Student: The target is a DUF6193 family natural product biosynthesis protein from Streptomyces: MTDSDDPAACETPLVRRPVLPDLAAARLLGPAEFVEASWQALLLGWRAARDHYQVRRPDRPYPPVVPLLQAAYAHPRLRRLHPFTSHHSLNLSSCTEHPYLVQVPSVDPMADGRFRVRSARSADVIGWADTAGEAVALVAAHIPPGLGPAVAGADITQAVASGSRRPPSP

The starting minibinder is: DEVDELAEFFEEHPEKLNTPELKEIFDGKIKDYDEKRRLAREAVKKLDPSIDVDNEDNWDELFQRIQFLFFMYAEELEE

Here is the predicted structure of the unmutated complex.
């Protein structure tokens, strides 16, 4: 009988936070390392939030933010952008520091299990998807030409100032 | 560090996540990320002035942690 494992009667009031990556250490290693750590932090954090919520509300749906993060991280170009969430919405930044630079559509995972995809420029809805994979495919279809991995704020300012002012390559 | 201090504060005082200030930020009324980020900083400063929220080097990490904690302890996600 598991009745003697009964801190069970009390365990809910003391919720432990997940062990997240050391983002400060990852930042010192470089922007690619920081981006990787940031993806893991979001995956671990939202999984913990969902799991804790579902213990308290087992019959309530949870927006599918974890499947969305998993699908976006599986995409070879999107995983190189810096992820952040606003509410449950996934945003991907070309800059690893505030102010963020969002140049691809964002995705809203909805409580009904669908995904609303919104333009980076206008926030207008550009489509709906029934699966995280379909949502990510729609985001990927709107990646601007030449979009590279996320960079630190000082580097993005410098690259924009020097690179985009130059005559086009032949 | 400030991230651990924030997590410990809300683990010890989960009812503080249900304050009007934090609820307004995460109940869908405010959609702009930069505005949420700014208002959350002000809310945490009121709730626990000992947490240094003025350190720009780590505030984005702290704000992401506040979102996890809010939705971890939320009474309801949405209507």
């Amino acid at each position: 009988m598991t009745d003697s494992d009964d801190p069970a009667a009390c365990e809910t009031p003391l919720v432990r936070r997940p062990v997240l990556p050391d983002l400060a250490a990852a930042r010192l290693l470089g922007p690619a390392e920081f981006v990787e750590a940031s993806w893991q932090a979001l995956l671990l954090g939202w999984r913990a939030a969902r799991d804790h919520y579902q213990v308290r509300r087992p019959d309530r749906p949870y927006p599918p933010v974890v499947p969305l993060l998993q699908a976006a991280y599986a995409h070879p170009r999107l995983r190189r952008l810096h992820p952040f969430t606003s509410h449950h919405s996934l945003n991907l930044s070309s800059c690893t520091e505030h102010p963020y630079l969002v140049q691809v559509p964002s995705v809203d995972p909805m409580a009904d299990g669908r995904f609303r995809v919104r333009s980076a420029r206008s926030a207008d809805v550009i489509g709906w998807a029934d699966t995280a994979g379909e949502a990510v495919a729609l985001v990927a279809a709107h990646i601007p030409p030449g979009l590279g991995p996320a960079v630190a704020g000082a580097d993005i300012t410098q690259a924009v100032a020097s690179g985009s002012r130059r005559p086009p390559s032949p | 560090d400030e991230v651990d201090e924030l997590a410990e504060f809300f683990e010890e005082h989960p009812e503080k996540l249900n304050t009007p200030e934090l609820k307004e930020i995460f109940d869908g009324k405010i959609k702009d990320y930069d505005e949420k980020r700014r208002l959350a900083r002000e809310a945490v400063k009121k709730l626990d002035p000992s947490i240094d929220v003025d350190n720009e080097d780590n505030w984005d990490e702290l704000f992401q942690r506040i979102q996890f904690l809010f939705f971890m302890y939320a009474e309801e996600l949405e209507e």

Tutor: Every structure and effect on binding here is a model's prediction, plausible but unmeasured.

Student: What does R65K+Y73E+E76D do to the binder? R65 lies against target L20 and near R17, Y73 rests on target H52, and E76 grazes target Y53 and R60.

Tutor: Predicted affinity is much lower, so the start remains the parent. E73 and D76 form salt bridges with target R17 and R56, but binder Q64 loses its hydrogen bonds to target T85. The new charge pairs apparently cannot offset the disruption.

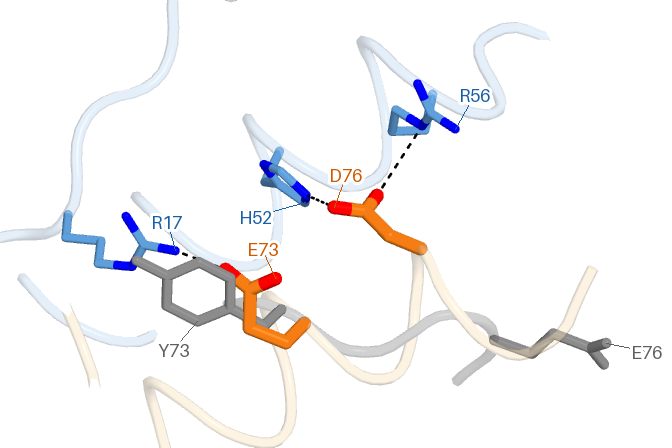
E76D and Y73E near target R17, H52 and R56, with the old binder overlaid on the new pose, old side chains gray, new ones orange and target residues blue. Each close-up shows one of several predicted models, with close polar atoms joined by dashes; the text counts only contacts that most of the models share.

Student: And Q67A+F71K+M72E? Q67 hydrogen-bonds to the target backbone at T85 and H87, F71 contacts target W46, H87 and H88, and M72 covers target A48, A49 and H52.

Tutor: This is expected to hurt badly, and no reliable bound structure emerges. Removing a hydrogen-bonding group while charging two hydrophobic positions may be too much at once.

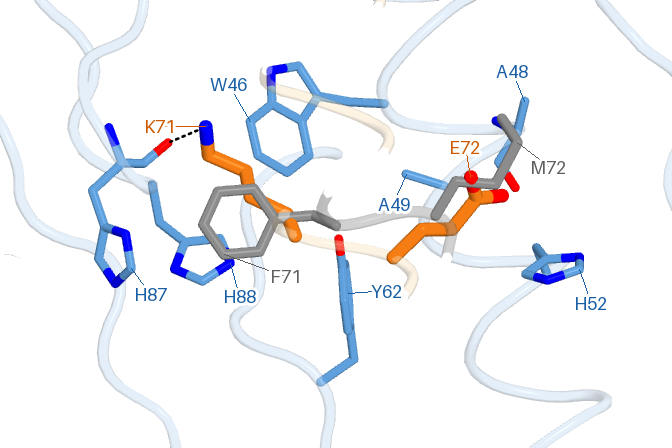
M72E and F71K with target W46, A48, A49, H52, H87 and H88.

Student: What about E8W+Y73W+E78W? E8 skims target R17, Y73 sits on target H52, and E78 has no stable partner.

Tutor: Predicted affinity drops. W8 and W73 lie against target R17 and H52, while W78 finds nothing. Binder A7 and E11 lose their hold on R17, so the added bulk may merely displace existing contacts.

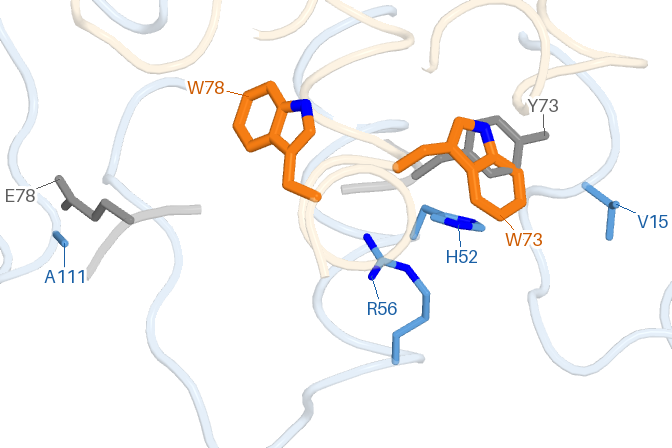
Y73W and E78W with target V15, H52 and R56.

Student: E75L alone? E75 has a salt bridge and a backbone hydrogen bond with target R57.

Tutor: It is expected to hurt. Leucine only brushes target R56 and R57, and this arginine-rich patch probably prefers an acid.

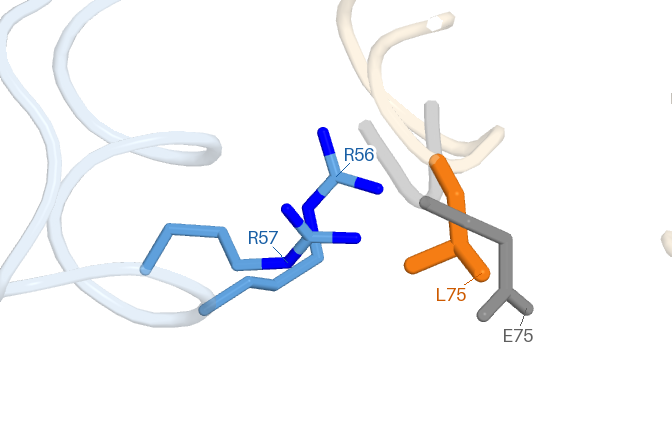
E75L beside target R56 and R57.

Student: How does R37H+R65Y+F71V fare? R37 leans on target H98, R65 on target L20, and F71 on target W46, H87 and H88.

Tutor: Predicted affinity falls sharply, and the binder's placement becomes uncertain. Valine may be too short to span F71's site, though the other mutations could also be responsible.

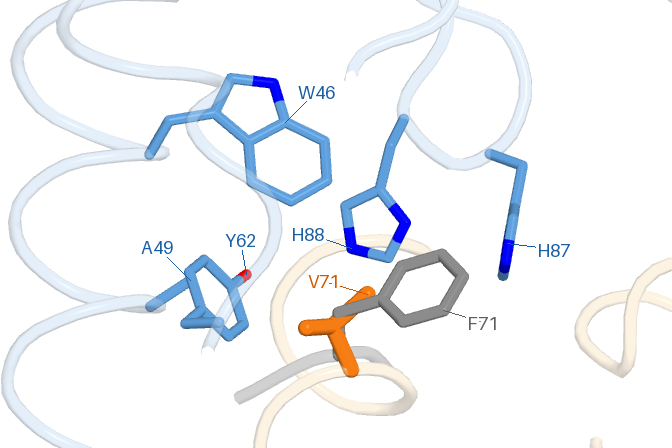
F71V with target W46, H87 and H88.

Student: And E11D+D57N+F68L? E11 pairs with target R17, D57 has no steady contact, and F68 touches target L20, L42, G45 and W46.

Tutor: Together they are expected to help, and this becomes the parent. D11 keeps the salt bridge, N57 reaches target R27, and L68 sits on target G45 and W46. Leucine may fit that helix face more comfortably, but its contribution isn't isolated.

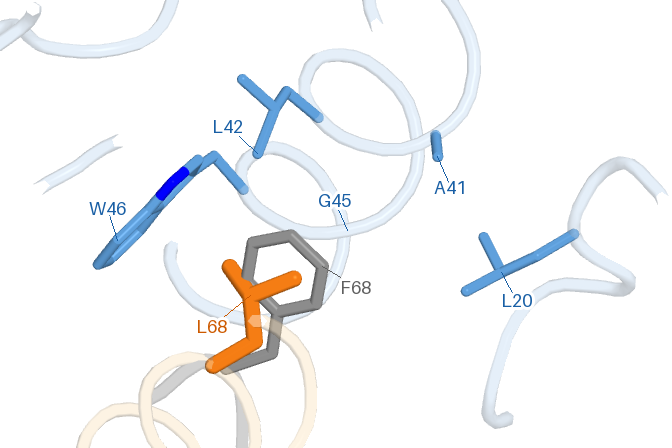
F68L with target L20, L42, G45 and W46.

Student: What of A7L+D34Q+F71L? A7 touches target R17, D34 hydrogen-bonds to target H98, and F71 still meets target W46, H87 and H88.

Tutor: Predicted affinity is lower than the parent's. L7 and Q34 keep their partners, but L71 misses target H88, suggesting that leucine fills this site less well.

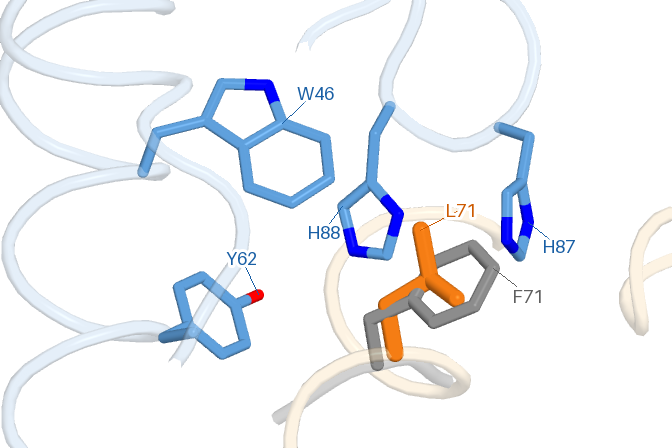
F71L with target W46, H87 and H88.

Student: E61I by itself? E61 rests against target L23.

Tutor: Predicted affinity rises, and the mutation is carried forward. Isoleucine contacts target L23, A24 and F34. That patch is nonpolar, so a branched hydrocarbon likely suits it better than a carboxylate.

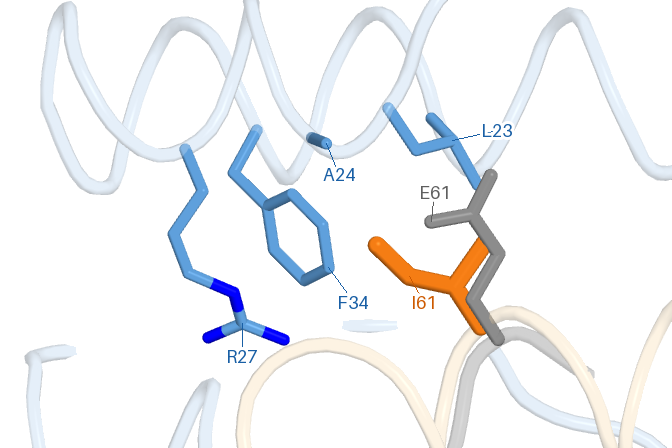
E61I with target L23, A24 and F34.

Student: What about Q67E+M72Y? Q67 hydrogen-bonds to target T85 and H87, while M72 lies against target R17, A49 and H52.

Tutor: The pair is expected to help and joins the parent. E67 still bonds to both partners. Y72 keeps methionine's contacts, adds target A48 and hydrogen-bonds to the backbone of target V15. Its ring and hydroxyl could explain the gain, though E67 may contribute.

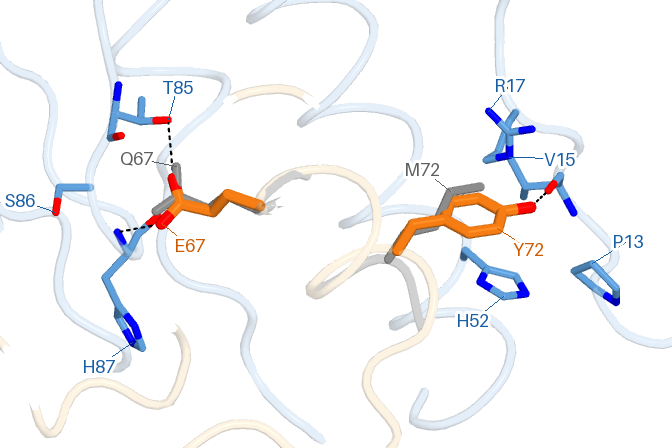
M72Y and Q67E with target V15, R17, H52, T85 and H87.

Student: And E2D+D48I+D60A? E2 and D48 have no lasting target contact, and D60 just skirts target H98 and Y100.

Tutor: Predicted affinity is higher, making this the parent. The new side chains hardly meet the target, so their contacts don't explain it. Nearby, binder Y33 gains target S86 and H98, and binder R37 replaces D34 in hydrogen-bonding to H98.

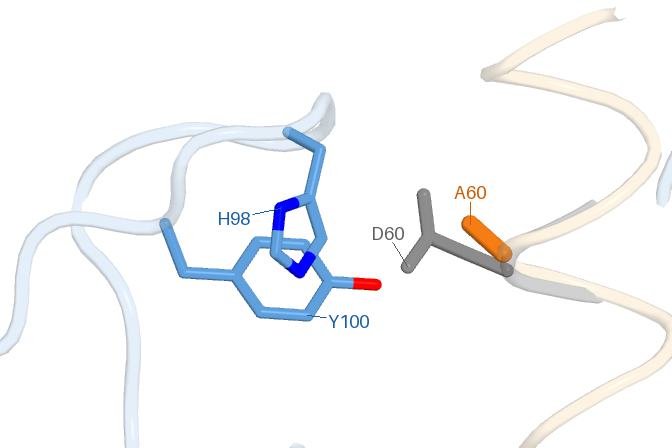
D60A near target H98 and Y100.

Student: How about D11P+Q64R? D11 pairs with target R17, and Q64 touches target L42 and hydrogen-bonds to T85.

Tutor: That is expected to hurt greatly, leaving no trustworthy pose. Proline removes a salt bridge and may distort the binder's first helix, while arginine may crowd Q64's site. Either could be the cause.

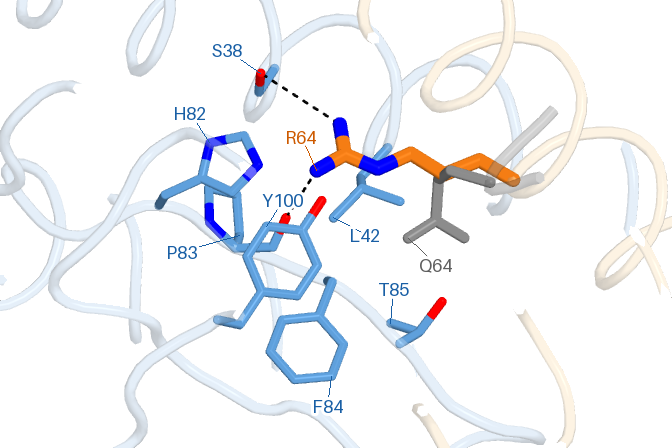
Q64R with target L42, F84 and T85.

Student: What happens with Q64E+E79R? Q64 has those same contacts, and E79 has no regular partner.

Tutor: Predicted affinity is about the same, so the parent stays. E64 keeps target L42 but loses the T85 bonds, and R79 sits near the like-charged target R60. Those hydrogen bonds seem dispensable here.

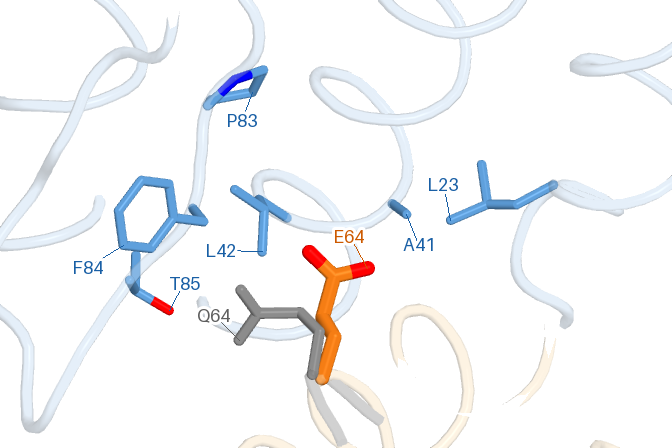
Q64E with target L42 and T85.

Student: And F71R+Y72E? F71 contacts target W46, H87 and H88, and Y72 spans target V15, R17, A48, A49 and H52.

Tutor: No real change is expected, and neither is kept. R71 lies along target W46 and hydrogen-bonds to H87, while E72 bridges to target R17 and bonds to H52. Polar contacts plausibly replace the rings' packing, so charge alone probably doesn't explain the outcome of Q67A+F71K+M72E.

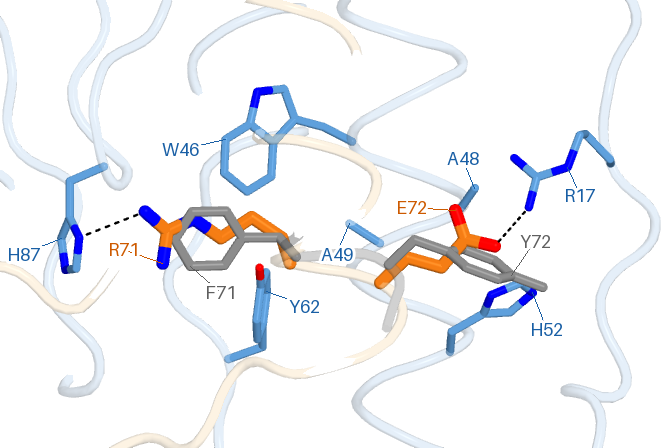
Y72E and F71R with target R17, W46, H52 and H87.

Student: What about D27S+L69I+Y72F? D27 grazes target H87, L69 touches target R17, and Y72's hydroxyl reaches target V15.

Tutor: Predicted affinity holds level, leaving the parent in place. S27 and I69 behave like their predecessors. F72 loses the V15 hydrogen bond but nestles against target V15, R16 and R17, so the hydroxyl looks optional.

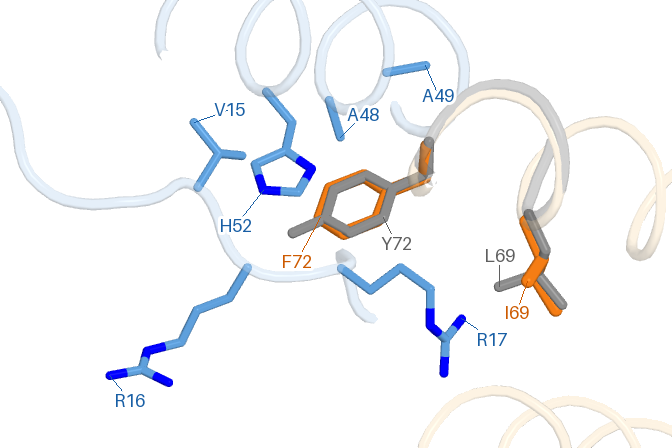
Y72F and L69I with target V15, R16, R17 and H52.

Student: Y33H alone? Y33 lies across target F84, S86, H98 and Y100.

Tutor: It is expected to be neutral and isn't adopted. Histidine keeps target F84 and S86, and a new hydrogen bond to S86 perhaps offsets its shorter reach.

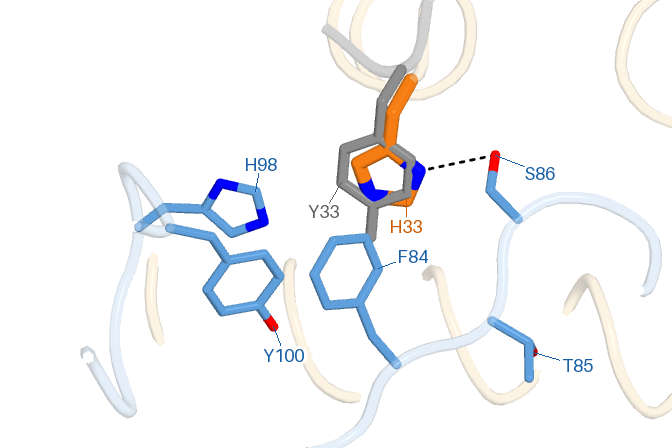
Y33H with target F84, S86, H98 and Y100.

Student: And D27P+R37H? D27 brushes target H87, and R37 both rests on and hydrogen-bonds to target H98.

Tutor: Predicted affinity is lower. P27 remains peripheral, and H37 scarcely reaches target H98. Losing arginine's length is a plausible cause, though proline could also reshape the binder's loop.

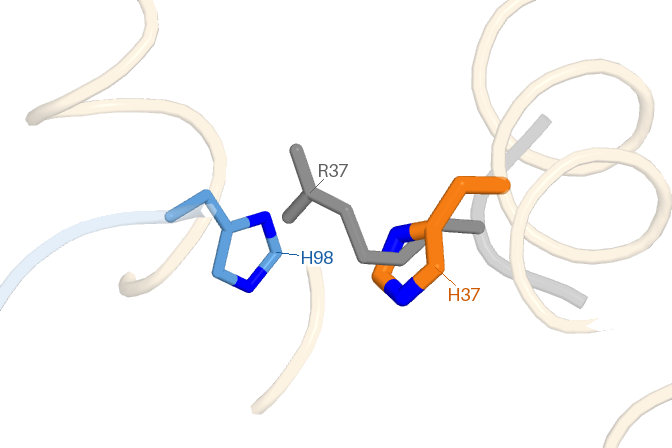
R37H beside target H98.

Student: Which design is best overall?

Tutor: The parent carrying E2D+E11D+D48I+D57N+D60A+E61I+Q67E+F68L+M72Y, with a confidently modelled interface and much higher predicted affinity than the start: DDVDELAEFFDEHPEKLNTPELKEIFDGKIKDYDEKRRLAREAVKKLIPSIDVDNENNWAILFQRIELLFFYYAEELEE

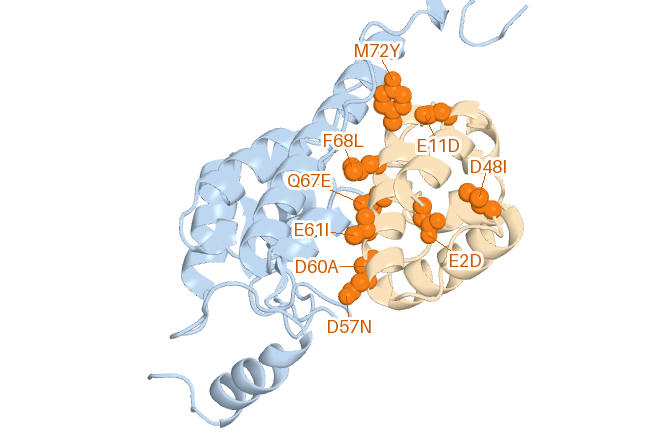
The whole final complex, with the target pale blue, the binder pale orange and side chains that differ from the start as orange spheres.

Student: What does this target want from a binder?

Tutor: The predictions favor a helix carrying a hydrophobic residue at binder position 61 for target L23, A24 and F34, and leucine at 68 for target G45 and W46. Binder 67 should hydrogen-bond to target T85 and H87. Position 71 favors a large side chain against target W46 and H87, and 72 an aromatic ring along target A48, A49 and H52, although arginine and glutamate are tolerated there as a pair.

Around that core, they favor acids at binder 11 and 75 facing target R17 and R57, a ring at 33 against target F84 and S86, and arginine at 37 for target H98. Avoid a hydrophobic replacement at 75. Less certainly, since these came with other mutations, avoid shortening 37, 67 or 71, adding peripheral tryptophans, or combining proline at 11 with arginine at 64.